# Shaping an antibody against an S26 family signal peptidase

The target, an S26 family signal peptidase from Actinomycetota: MSRAVSSNEHPLTPRKGLGRVMVSGASMEPTLSEGDRLLVLWGRAPRPGHIVVVEWLGRPGILLVKRVIRREGAGWWIEGDGESYGNDSRSFGAISPDEILGTVLFRYQRGKRPRT

The starting antibody Fv: VH: QVQLVQSGAEVKKPGASVKVSCKGSGYTDTNYITHWVRQAPGQRLEWIGEIISFNDDTKYNQKFKGRVTLTVDISASTAYMELSSLRSEDTAVYYCARVERPHPMYIWGQGTLVTVSS VL: DVVMTQSPLSLPVTPGEPASISCRSSQSLLDSDGISLLNWYLQKPGQSPQLLIYGVSNRASGVPDRFSGSGSGTDFTLKISRVEAEDVGVYYCMQGSFPPPTFGQGTKVEIK

Folding the sequences together gives this model.
Amino acid sequence: MSRAVSSNEHPLTPRKGLGRVMVSGASMEPTLSEGDRLLVLWGRAPRPGHIVVVEWLGRPGILLVKRVIRREGAGWWIEGDGESYGNDSRSFGAISPDEILGTVLFRYQRGKRPRT
Amino acid sequence: QVQLVQSGAEVKKPGASVKVSCKGSGYTDTNYITHWVRQAPGQRLEWIGEIISFNDDTKYNQKFKGRVTLTVDISASTAYMELSSLRSEDTAVYYCARVERPHPMYIWGQGTLVTVSS
Amino acid sequence: DVVMTQSPLSLPVTPGEPASISCRSSQSLLDSDGISLLNWYLQKPGQSPQLLIYGVSNRASGVPDRFSGSGSGTDFTLKISRVEAEDVGVYYCMQGSFPPPTFGQGTKVEIK
Repeated sequence: MSRAVSSNEHPLTPRKGLGRVMVSGASMEPTLSEGDRLLVLWGRAPRPGHIVVVEWLGRPGILLVKRVIRREGAGWWIEGDGESYGNDSRSFGAISPDEILGTVLFRYQRGKRPRT
Repeated sequence: QVQLVQSGAEVKKPGASVKVSCKGSGYTDTNYITHWVRQAPGQRLEWIGEIISFNDDTKYNQKFKGRVTLTVDISASTAYMELSSLRSEDTAVYYCARVERPHPMYIWGQGTLVTVSS
Repeated sequence: DVVMTQSPLSLPVTPGEPASISCRSSQSLLDSDGISLLNWYLQKPGQSPQLLIYGVSNRASGVPDRFSGSGSGTDFTLKISRVEAEDVGVYYCMQGSFPPPTFGQGTKVEIK
């Protein structure tokens, strides 16, 4: 399961501007791999196909990296690119726009060879 | 400043229902999760259920299935818990609590004592 | 349901000394994402519960750094490096990994 690790993780103030996150886990394989470093634009509304950083209210304090598949009602349906895992809309349904924290612009550094 | 203020203490007879309100202030969000938790005298905390204001999705502890109904009025920033078919073992302090990211169950109401006596 | 078991249930302490509270779950709290949702709450006398630690080891906003959490799998610990008089009350662990969320029995911390 892919999640993001960021140097400004868990601030009380809203994130804005550009940020960097590192991928942990495999739910975005083969698109993103463990240790990949991503440039993120915080606060940007997504479009289908975008990769986003998410904090789902059912698991607060955890940042996920997922792909926006479609708009669904007032919210967004998100999925990991890899094999099926339990932390995307297939298990918890569409999420609200305020749960999408930012949009990934690009990977600026590939991660190291995985040890697992 | 965010706060949750609950309705006042209730005294009920077995078989009655009770509806506890939980009003929020200081929130700008319209998408939030309200949890309900109770504590009988001298006992551990017990989760009753949760409701998500975004889509009114509810989850209930199976212990209470069929007796509890959670609702939310977004325009009034108020969540409600209704517990029916009351028994003496339902005597407890009932709390509401809201998620405030990145924190789970972070803002708690002051509690509402519900006493069920014959 | 996941059963949470705390020890000790009563913990008399001397101000200035460290304290440690154990919490064990009946099954691993590590979910399919490698995440364990184990939280610690303090209920001071006459008050609502307050969050101390979330996600095993993260201090909630406003919580002093004398509080720390650790653990994995089924075994978790809350430590207070130097107990203060204001730390008295009942400490609860809580798991949120598997529905329904469940709490431990509580550990009553009091000044001896």

Every structure and binding outcome here is computed, and none is measured. Antibody residues carry the prefix VH or VL and are numbered sequentially along each chain.

The site consists mostly of loops. At the start, target L57, R59, P60 and I62 meet both antibody chains. VH also reaches target A74, I95, S96 and D98, while VL reaches target N87. The starting design is the current lead until a candidate outranks it.

## The light-chain loops

Problem: VL S97, in CDR-L3, only grazes target R59. Does VL S97T help or harm binding?

Solution: Neither, really, in the prediction, so the current lead stays. The threonine hydrogen-bonds to target R59 through a backbone contact. VH F54 gains contact with target P97, and VH R101 moves its salt bridge from target D98 to E55, with no evident net benefit.

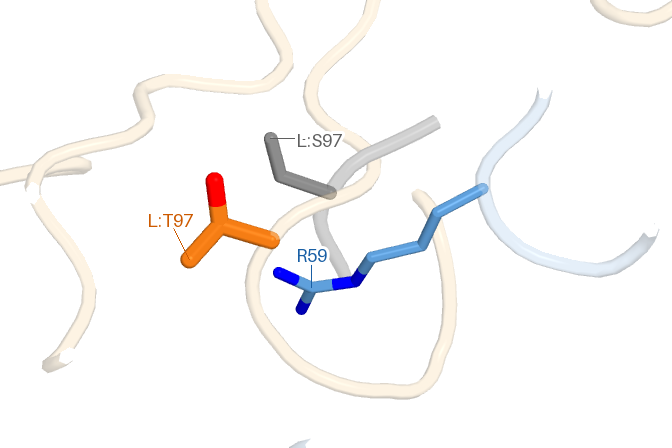
VL S97T beside target R59, with the old side chain gray, the new one orange and the target blue. Only one of the repeated predictions is pictured each time, with dashes for its possible hydrogen bonds; only those that persist from model to model count as bonds in the text.

Problem: VL S32, in CDR-L1, brushes target M1. Is VL S32D a neutral change?

Solution: Yes, it is predicted to be neutral and is not kept. The pose shifts, giving the aspartate a hydrogen bond to target S84 and a backbone-to-backbone bond with target A26. Next door, VL D33 leaves target M1 and engages target S27 and K66. New polar contacts may only repay the cost of shedding water.

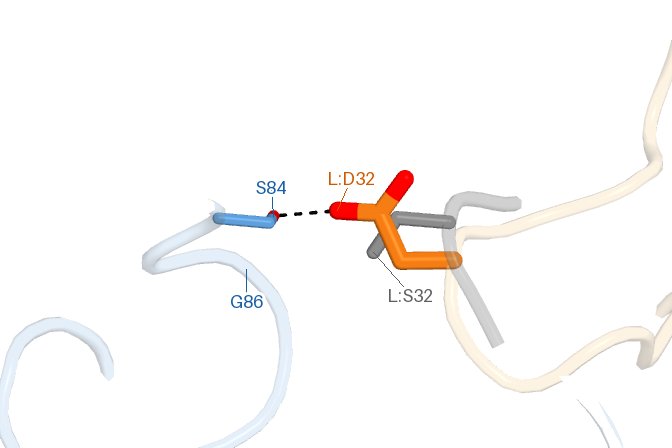
VL S32D near target S84 and G86, with the old binder laid onto the new pose.

## Across CDR-H2, CDR-H3 and CDR-L1

Problem: VH F54, in CDR-H2, rests against target A74, I95 and S96. What is the expected effect of VH F54K?

Solution: It is expected to diminish binding, and phenylalanine stays. The candidate has no reliable modelled placement. A flexible, charged lysine is probably a poor substitute for a flat ring on this largely nonpolar patch.

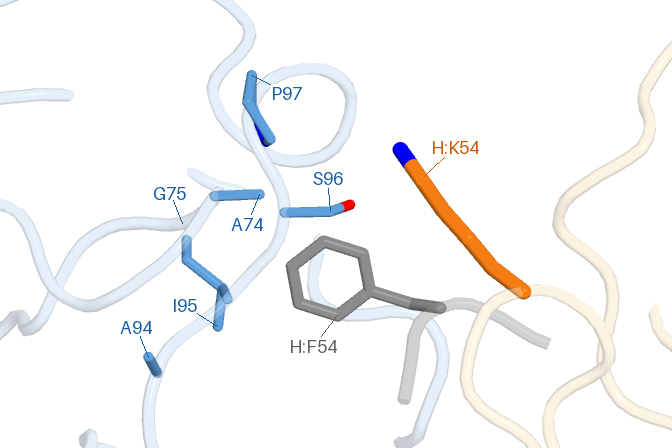
VH F54K with target A74, I95 and S96.

Problem: VH R101, in CDR-H3, lies against target E55 and L57, hydrogen-bonds to the backbone of target E55 and D98, and forms a salt bridge with the latter. Would you expect VH R101Y to destabilise the complex?

Solution: Yes, severe destabilisation is predicted, and the change is dropped. No trustworthy pose emerges. Tyrosine presumably cannot reproduce arginine's flexible reach and polar bonding.

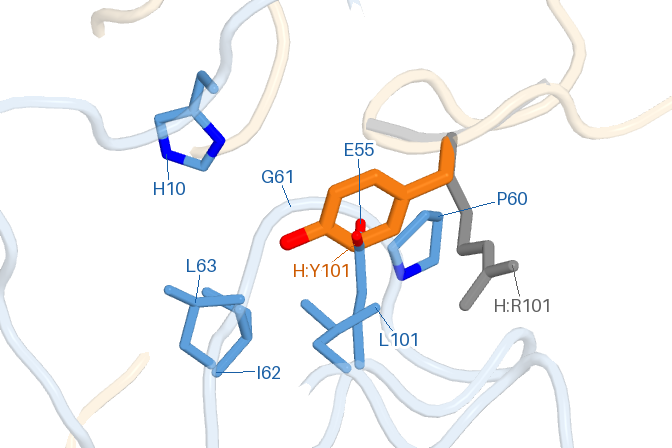
VH R101Y laid onto the earlier pose, near target E55, P60 and I62.

Problem: Take that same arginine, with its contacts to target E55, L57 and D98. Does VH R101H help or harm?

Solution: Neither, really: predicted binding is similar, and arginine stays. The pose, however, is different. Histidine lies against target F92, I95 and E99, hydrogen-bonding to target E99 and the backbone of target F92 and A94. These contacts may compensate for the lost ones, so a tie need not mean the same interface.

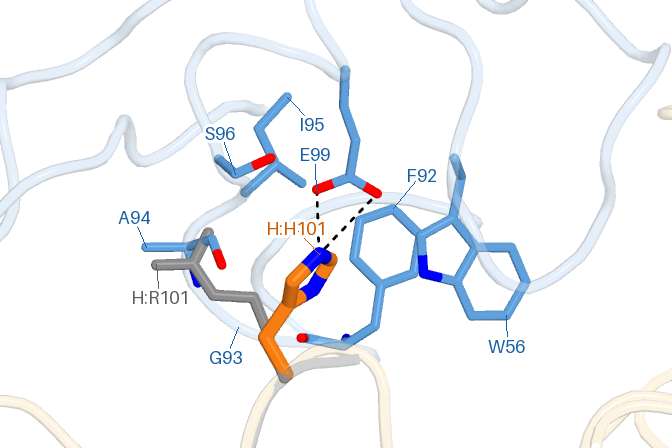
VH R101H among target F92, A94, I95 and E99, with the old binder laid onto the new pose.

Problem: VL D33, in CDR-L1, touches target M1 and hydrogen-bonds to target N87. Is VL D33Y neutral for binding?

Solution: Yes, neutral as modelled, so the current lead stands. Tyrosine retains those contacts, leans on target R59 and L64, and adds a backbone hydrogen bond with target R3. VH N31 loses its bond to target S96, which may offset the gain.

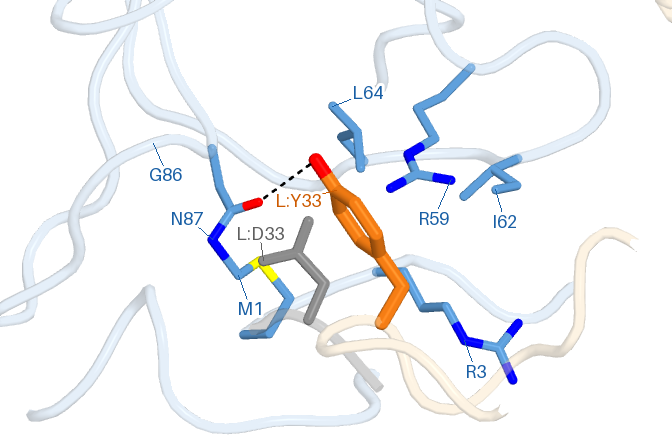
VL D33Y with target M1, R3, R59, L64 and N87.

Problem: Return to VH R101, engaged with target E55, L57 and D98. In short, what should VH R101F do to binding?

Solution: It is expected to diminish binding greatly and is set aside. The antibody finds no dependable position. Like tyrosine, phenylalanine may be too bulky and nonpolar to support either arginine's contacts or histidine's alternative.

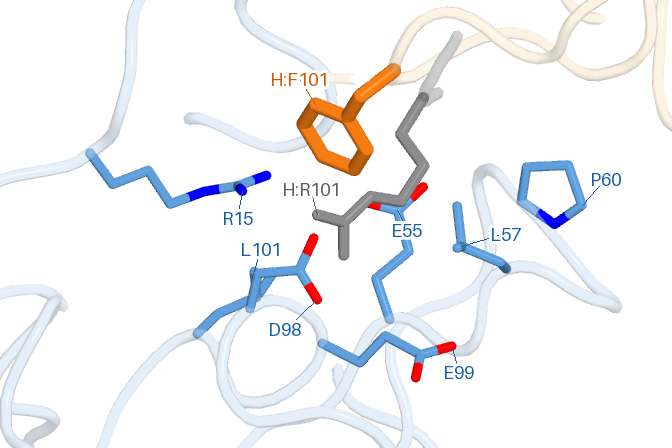
VH R101F laid onto the earlier pose, near target E55, L57 and D98.

Problem: VH H103, also in CDR-H3, makes only glancing contact with target P60. Would VH H103L destabilise the complex?

Solution: No, the complex is predicted to be stabilised, and this candidate becomes the current lead. Leucine still just skims target P60. Elsewhere, VH N55 gains hydrogen bonds to the backbone of target F92 and A94, VH R101 switches its salt bridge from target D98 to E55, and VH N31 loses its bonds to target S96 and D98. The benefit seems indirect, perhaps from how the heavy-chain loops settle.

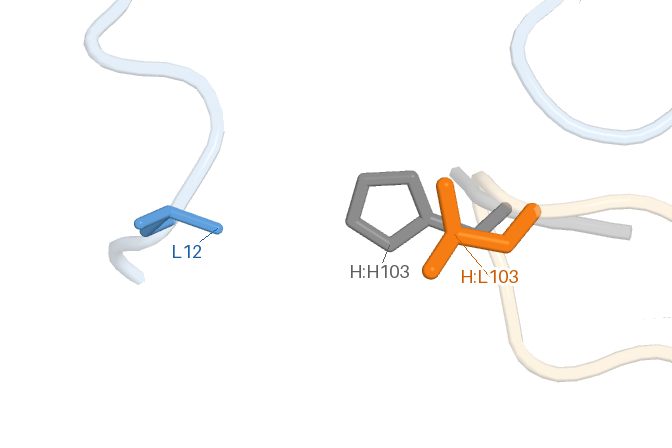
VH H103L near target L12.

## The CDR-H2 and CDR-L1 flanks

Problem: VH S53, in CDR-H2, has no lasting contact with the target. Does VH S53A help or harm?

Solution: It harms predicted binding badly, so serine stays. No convincing pose results, and target contacts do not explain why. The hydroxyl may help shape the loop that presents VH F54 and N55.

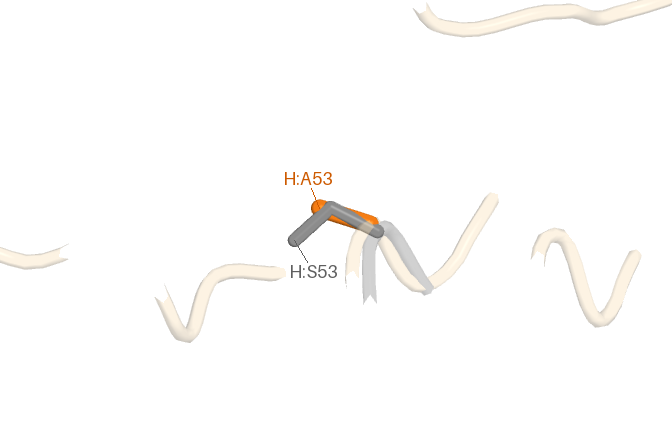
VH S53A laid onto the earlier pose, with no target residue close enough to draw.

Problem: VL I35, in CDR-L1, sits against target R3 and I62. Is VL I35F a neutral change?

Solution: No, it is predicted to be detrimental and is not kept. Phenylalanine meets the same partners, so the contacts offer no clear cause. Possibly the larger ring fits less comfortably.

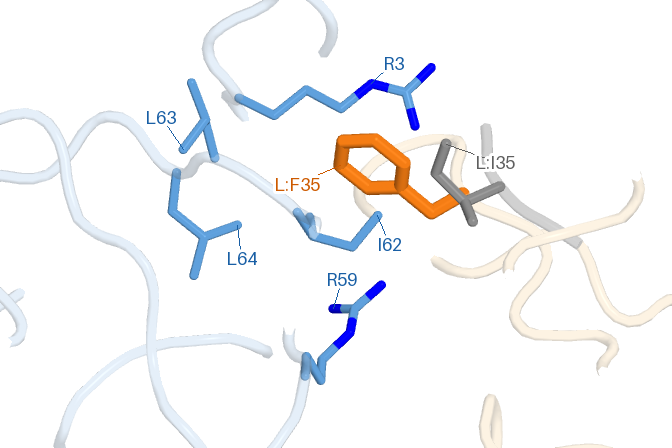
VL I35F with target R3, R59 and I62.

Problem: VH K59, in CDR-H2, only just reaches target S91. What effect do you expect from VH K59Y?

Solution: Binding is expected to fall sharply, and lysine remains. The candidate cannot be placed with confidence. So faint a contact hardly accounts for this, though a rigid ring may crowd a spot where lysine can bend.

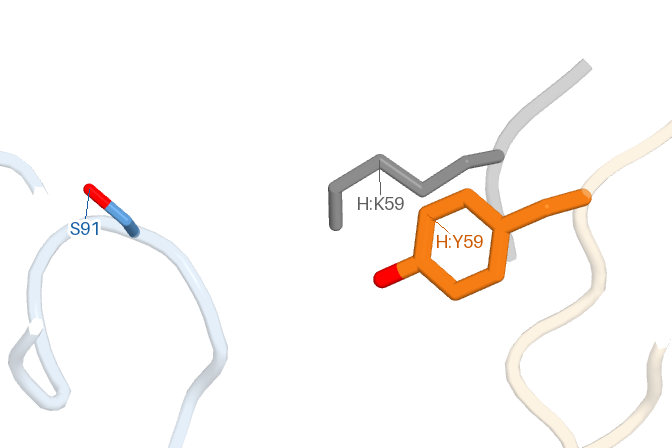
VH K59Y beside target S91.

Problem: VH D57, in the same loop, rests on target F92. Would you expect VH D57N to destabilise the complex?

Solution: No, stabilisation is predicted, and the change joins VH H103L in the current lead. Asparagine keeps the contact with target F92, while VH K59 gains a hydrogen bond to target S91. A neutral amide probably suits an aromatic neighbour better than a negative charge does, and removing that charge may also free the lysine.

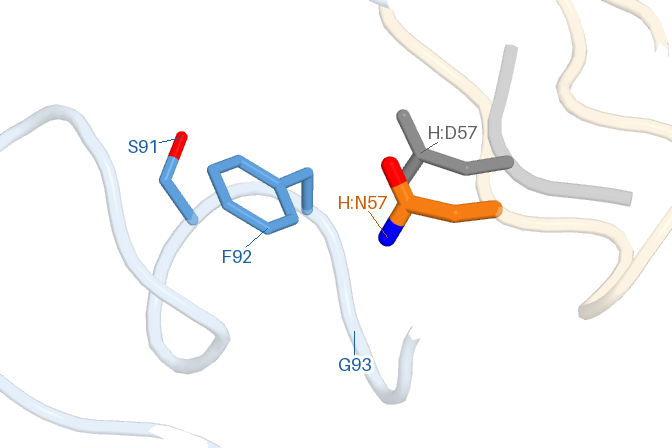
VH D57N with target S91, F92 and G93.

Problem: VH F54 now covers target A74, G75, A94, I95 and S96. In this setting, does VH F54K help or harm?

Solution: It harms predicted binding, this time severely, and the current lead is unchanged. Lysine holds no persistent contact with the target, which supports the inference that the ring anchors this side of the interface.

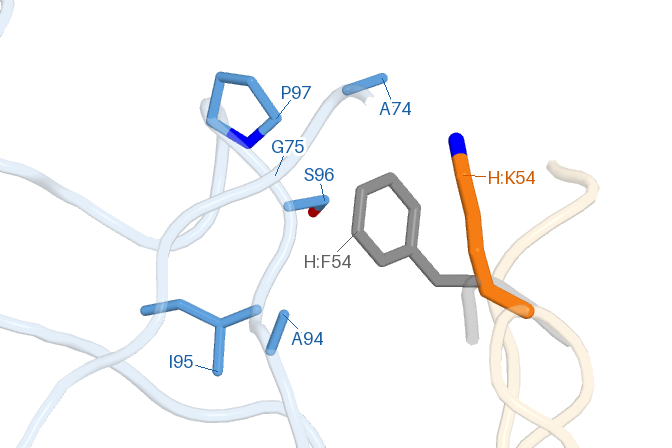
VH F54K with target A74, G75, A94, I95 and S96.

## Within CDR-H3

Problem: VH L103 lightly touches target P60. Is VH L103S neutral as far as binding goes?

Solution: No, it is predicted to be beneficial, and this candidate becomes the current lead. Serine merely brushes target L12 and P60, too little to explain the gain. Since leucine beats histidine and serine beats leucine, loop conformation seems a likelier cause than hydrophobic contact.

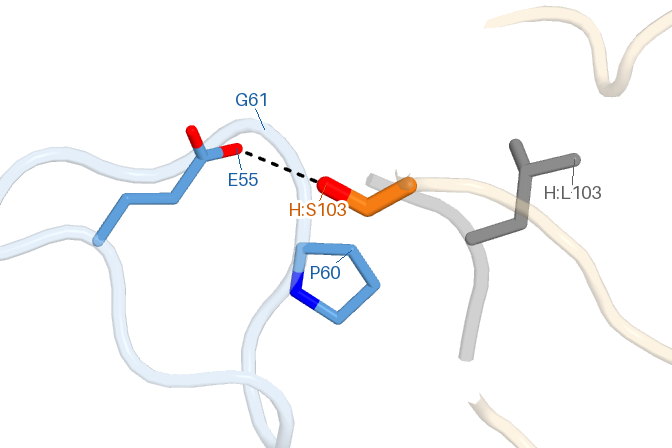
VH L103S near target E55, P60 and G61, with the old binder laid onto the new pose.

## The whole interface

The best design carries VH D57N and VH H103S relative to the start. Its predicted binding is far better, and its interface is modelled with confidence.

Its sequence: VH: QVQLVQSGAEVKKPGASVKVSCKGSGYTDTNYITHWVRQAPGQRLEWIGEIISFNDNTKYNQKFKGRVTLTVDISASTAYMELSSLRSEDTAVYYCARVERPSPMYIWGQGTLVTVSS VL: DVVMTQSPLSLPVTPGEPASISCRSSQSLLDSDGISLLNWYLQKPGQSPQLLIYGVSNRASGVPDRFSGSGSGTDFTLKISRVEAEDVGVYYCMQGSFPPPTFGQGTKVEIK

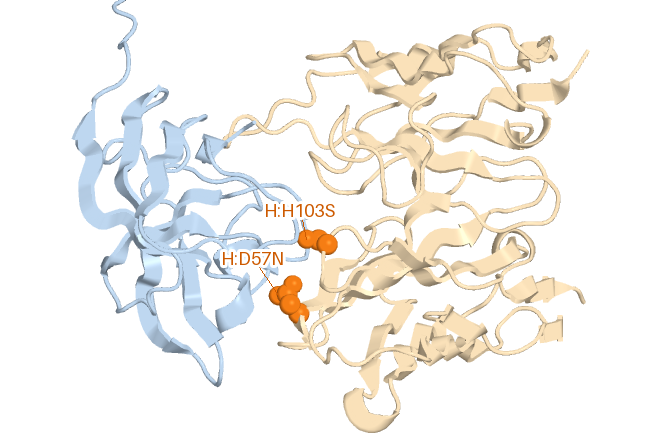
The final complex, with the target pale blue, the binder pale orange and the changed side chains as orange spheres.

What, then, does this target want? The predictions favor nonpolar contact with its central loop: VH I33, V99 and the side chain of VH R101 on target L57, VH P104 and Y106 on target P60, and VL I35 on target I62. Acidic CDR-L1 residues complement the nearby charges, with VL D31 pairing with target R59 and VL D33 with target K66.

In CDR-H2, they favor the VH F54 ring on the patch around target A74 and I95, an amide at VH N55 for the target backbone, neutral VH N57 beside target F92, and flexible VH K59 reaching target S91. They also favor serine at VH 53 and 103, despite little direct contact.

They disfavor lysine at VH 54, alanine at VH 53, tyrosine at VH 59, phenylalanine at VL 35, and either tyrosine or phenylalanine at VH 101.